Substitutions in a nanobody against a UAS domain-containing protein

The target was a UAS domain-containing protein from Mesangiospermae, possibly a single domain of it.

Target sequence: MGHLTRAKLEASSLDKWLLINLQSTEEFSSHMLNRDTWANEAVAQTIRSNFIFWQVYQDTGEGRKVCTYYHLVSVPAILLIDPITGQKMRGWSGMVYPDSLLEDLMPYLEKGPKEHHAAQPQKRPRKVDQETSMVRQ

Starting nanobody, numbered sequentially like the target: EVQLVESGGGLVQPGGSLRLSCTASGMILSIFLMGWYRQAPGNQRELAATINRGDRTIYADSVKGRFTISRDKNTVYLQMNSLKPEDTAVYYCHLLAKLPGRRIGYYWGQGTQVTVSS

All structures and binding effects here were model predictions, and experiments might show otherwise.

1. For N52->D, R56->D, L96->N and R102->Y, the prediction was a large loss in affinity. The variant could not be placed reliably. In the parent (the best design so far), CDR2 residue N52 hydrogen-bonded to the target's L109 backbone, and R56 formed a salt bridge with target D15. In CDR3, L96 lay against target L102, while R102 grazed target D99. New aspartates near the target's D15 and E110 may have been repelled.

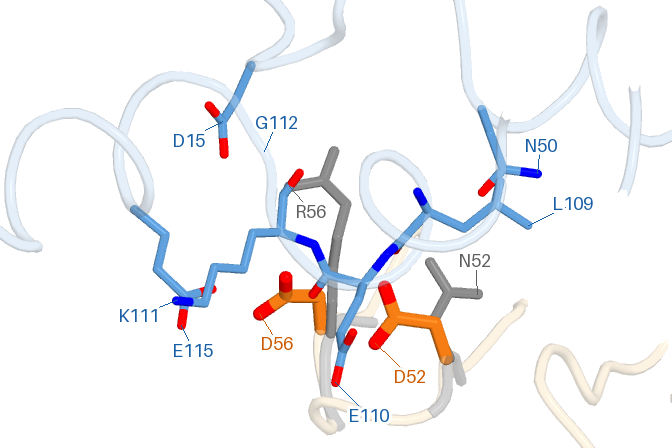
R56->D and N52->D on the parent's pose near target D15, L109 and E110, with old side chains gray, new ones orange and target residues blue. The close-ups each come from a single predicted structure, whose polar contacts are dashed; the text counts only contacts that most of the models share.

2. R56->Y and I58->T, compared with the parent, produced much looser predicted binding. No dependable pose emerged. Tyrosine could not supply arginine's charge toward target D15, and threonine offered less nonpolar surface where I58 had met target N50. Either could have mattered.

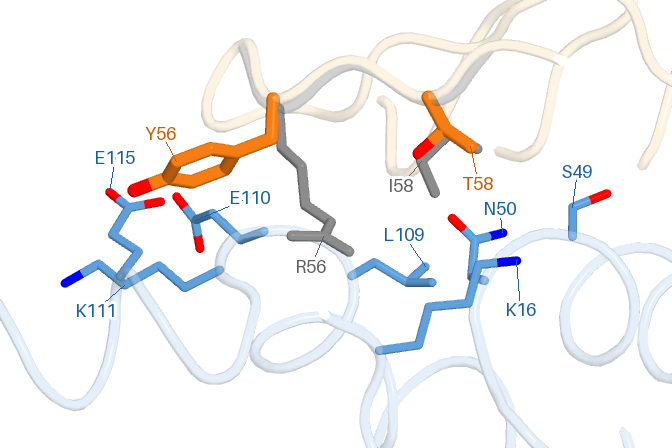
R56->Y and I58->T on the parent's pose near target K16, N50 and E110.

3. L33->Q and K98->R, placed in the parent, shifted predicted binding favorably. In CDR1, L33 had only brushed target N50 and L109, whereas glutamine hydrogen-bonded to target S49 and N50, suggesting that this spot suited a polar group. R98 kept lysine's salt bridge with target E103. The backbone of framework R45 gained a hydrogen bond to target R48, although binder R53 lost its salt bridge with target E110. This variant became the parent.

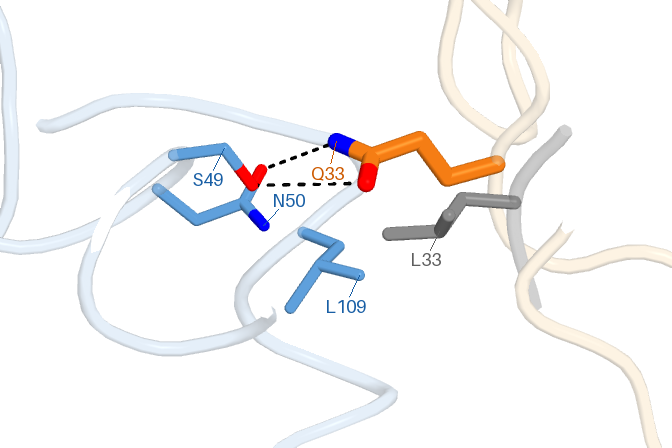
L33->Q beside target S49, N50 and L109.

4. The R98->P and Y106->H changes badly hurt predicted binding. The binder's position became uncertain. Proline removed the charge that had paired with target E103 and may have distorted CDR3, while histidine offered a smaller ring where Y106 had covered target A42 and Q45.

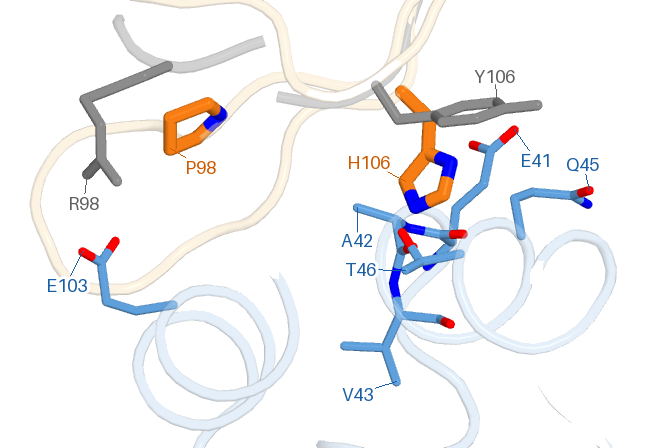
Y106->H and R98->P on the parent's pose near target A42, Q45 and E103.

5. For F32->L, N52->A, R53->S and Y106->W, the forecast was a gain in affinity. L32 preserved the contact with target M106, and W106 set a broader ring against target A42 and Q45. A52 gave up hydrogen bonds to target N50 and L109. However, S53 hydrogen-bonded to target E110, which R53 had only skimmed, and so did the binder's G54 backbone. Smaller side chains may have let CDR2 settle closer, though no substitution was tested alone. All four were carried forward.

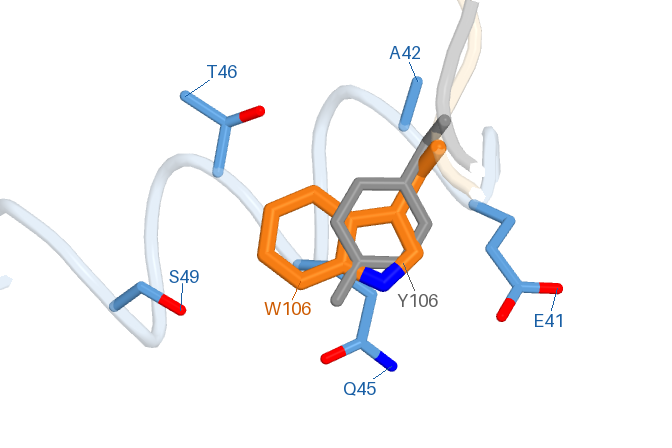
Y106->W beside target E41, A42 and Q45.

6. R56->A and L96->E, compared with the parent, gave far weaker modelled binding. No trustworthy arrangement was found. Alanine lacked the reach and charge with which R56 had engaged target D15, E110 and K111. Glutamate put a charge where L96 had rested against the target's nonpolar M106, a likely mismatch.

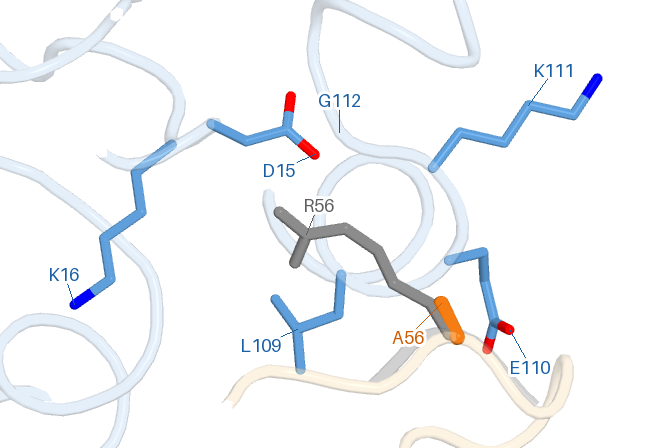
R56->A on the parent's pose near target D15, E110 and K111.

7. S53->G and R56->Y, introduced into the parent, shifted predicted binding sharply for the worse. The model could not settle on a pose. Glycine removed the hydroxyl that had bonded to target E110, and tyrosine again replaced the arginine at target D15, probably weakening CDR2's hold at both places.

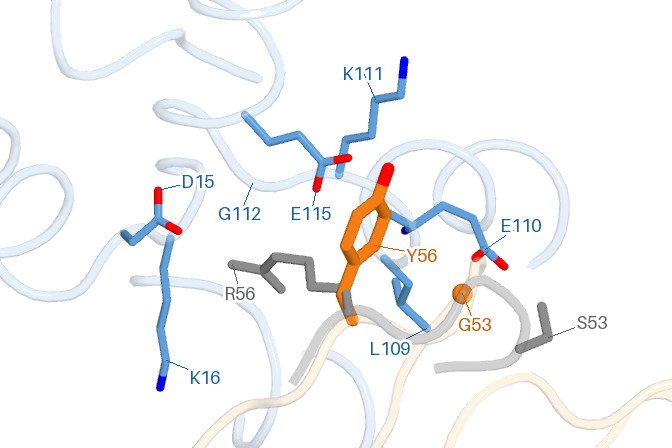
R56->Y and S53->G on the parent's pose near target D15 and E110.

8. The S53->P and I58->L changes greatly harmed computed binding. The pose was unreliable even with R56 retained. Proline could not donate serine's hydrogen bond to target E110 and may have bent the loop. Leucine's different branching may have fitted poorly where I58 had met target K16 and N50.

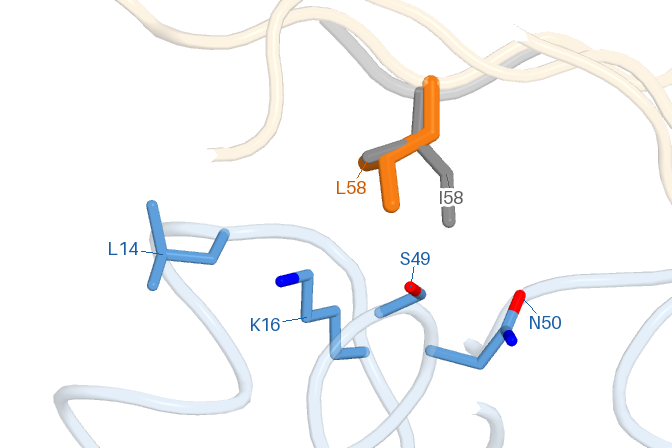
I58->L on the parent's pose near target K16 and N50.

9. For L32->W, Q33->T, S53->Y and R56->Y, the expectation was a steep drop in affinity. No credible complex was obtained. Bulky rings replaced the binder's contacts with target M106, E110 and D15, possibly crowding the interface. Threonine may also have been too short to reach glutamine's partner, target N50.

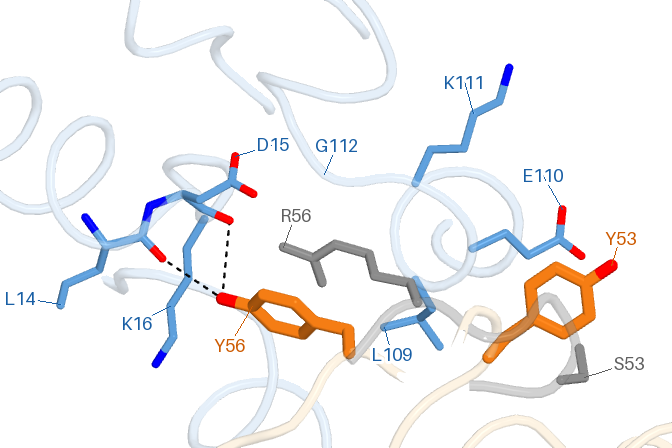
R56->Y and S53->Y near target D15, E110 and K111.

10. S53->N, R56->L, R103->Q and I104->V, relative to the parent, produced much looser predicted binding. The binder shifted position. N53 left target E110 for M106, and L56 lay against target P107 and E110, with no bond to D15. In CDR3, Q103 hydrogen-bonded to target N40, and V104 touched target A42, P98, D99 and L102. These contacts apparently did not offset the losses, which included hydrogen bonds from binder Q33, R45 and G54.

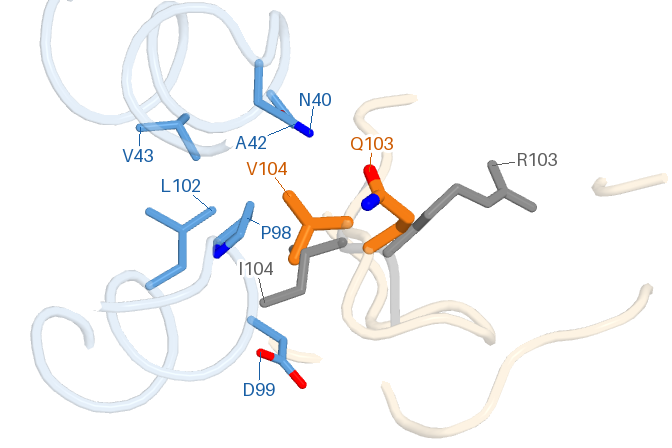
I104->V and R103->Q near target N40, D99 and L102, with the parent laid onto the new pose.

11. L32->Q, S53->A, R56->K and R103->H, placed in the parent, moved predicted binding strongly in the unfavorable direction. Q32 still met target M106, and H103, like R103, only grazed target D99. However, A53 and the binder's G54 backbone lost their hydrogen bonds to target E110. K56 scarcely reached E110 and no longer engaged target D15, suggesting that positive charge alone could not replace arginine's length and hydrogen bonding.

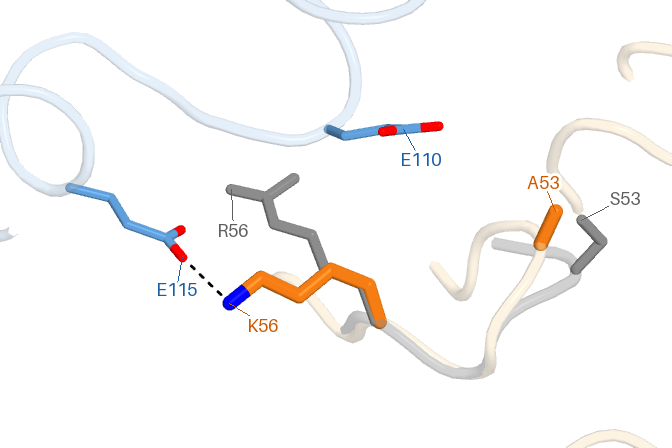
R56->K and S53->A near target E110 and E115, with the parent laid onto the new pose.

12. The R56->V, L96->Q, R103->P and I104->V changes severely hurt modelled binding. Placement on the target was uncertain. V56 could not reproduce the bonds to target D15, and Q96 brought a polar group to the site facing target M106. Proline might also have disturbed the neighboring backbone, where I104 had hydrogen-bonded to target D99.

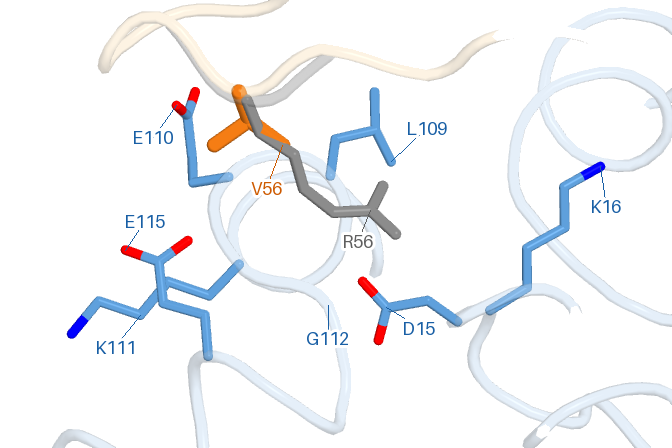
R56->V on the parent's pose near target D15, E110 and K111.

13. For L29->S and G105->E, the prediction was improved affinity. Position 29 in CDR1 made no lasting target contact before or after, and position 105 in CDR3 still only brushed target A42. Binder R56 exchanged its salt bridge with target D15 for a hydrogen bond to the target's L109 backbone. The contacts did not clearly explain the gain. This variant became the parent.

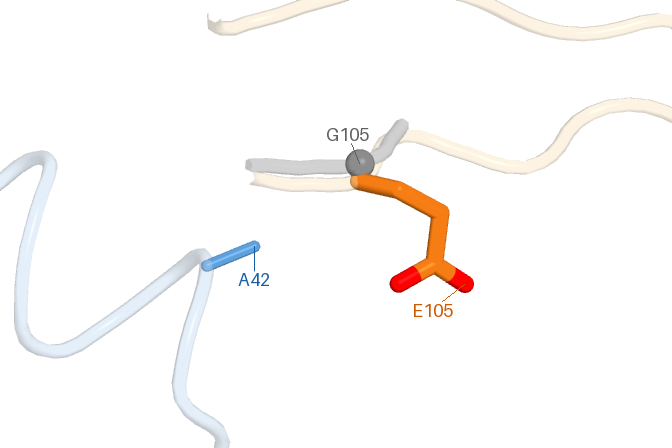
G105->E beside target A42.

14. G54->K and L96->Y, compared with the parent, gave far weaker predicted binding. No convincing pose was found. The G54 backbone had hydrogen-bonded to target E110, perhaps in a conformation that lysine could not easily adopt. Tyrosine may have been too large where L96 had nestled against target T46 and M106.

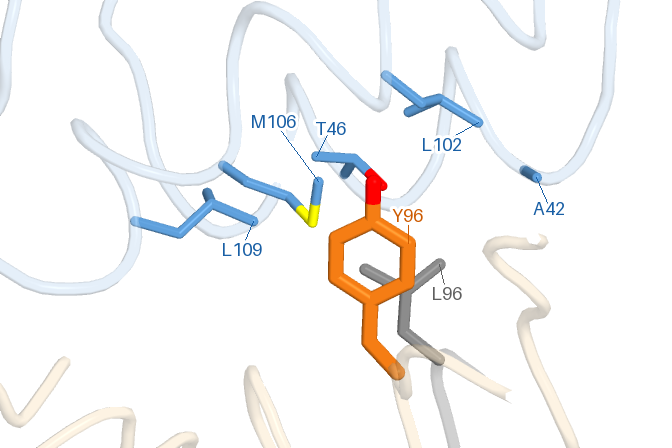
L96->Y on the parent's pose near target T46, L102 and M106.

15. Q33->V and I58->V, introduced into the parent, shifted computed binding far for the worse. V33 lost the hydrogen bond to target N50 and merely skimmed target L109. V58 only grazed N50, against which isoleucine had packed. Binder R56 regained its salt bridge with target D15 but lost its bond to L109, and binder L96 lost contact with target M106. The shorter side chains probably left the patch around N50 poorly held.

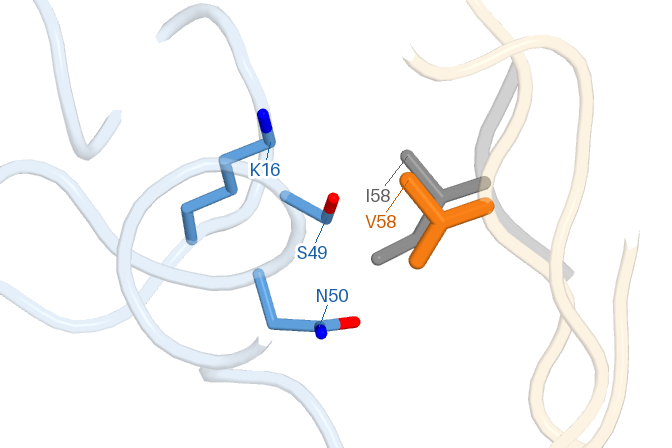
I58->V beside target K16, S49 and N50.

The best design was variant 13, which had a confidently modelled interface and was predicted to bind far better than the starting nanobody. It carried L29->S, F32->L, L33->Q, N52->A, R53->S, K98->R, G105->E and Y106->W.

Final sequence: EVQLVESGGGLVQPGGSLRLSCTASGMISSILQMGWYRQAPGNQRELAATIASGDRTIYADSVKGRFTISRDKNTVYLQMNSLKPEDTAVYYCHLLARLPGRRIEWYWGQGTQVTVSS

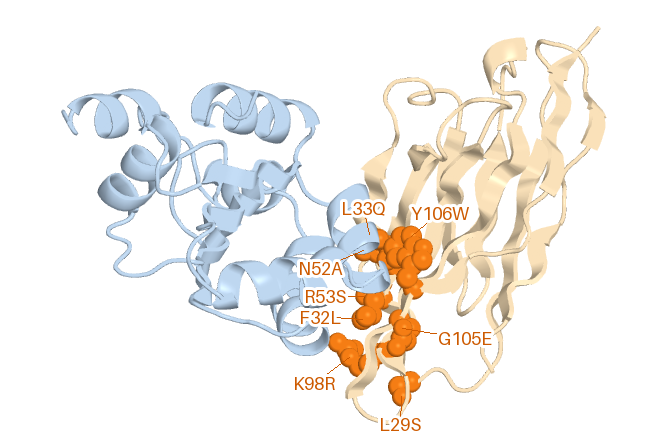
The whole final complex, with the target pale blue, the binder pale orange and side chains that differ from the start as orange spheres.

Because substitutions always came in groups, the preferences at single positions were inferences. In CDR2, the predictions favored small residues at 52 to 54, with S53 and the G54 backbone bonding to target E110. They favored arginine at 56, reaching the target's D15 and L109 backbones. Every variant that replaced it fared far worse, although its salt bridge appeared dispensable.

Target N50 was best matched by a hydrogen-bonding glutamine at binder position 33 and isoleucine at 58. Nonpolar binder residues L32, L96 and I104 covered the target's helical surface at M106, T46 and L102, with R98 countering target E103. A large aromatic, W106, suited target A42 and Q45, while framework residues Y37, R45 and W108 hydrogen-bonded to target S49, R48 and E41, respectively. The predictions disfavored variants with acidic residues in CDR2, polar or bulky replacements for L96, prolines in the contacting loops, or shorter side chains facing target N50.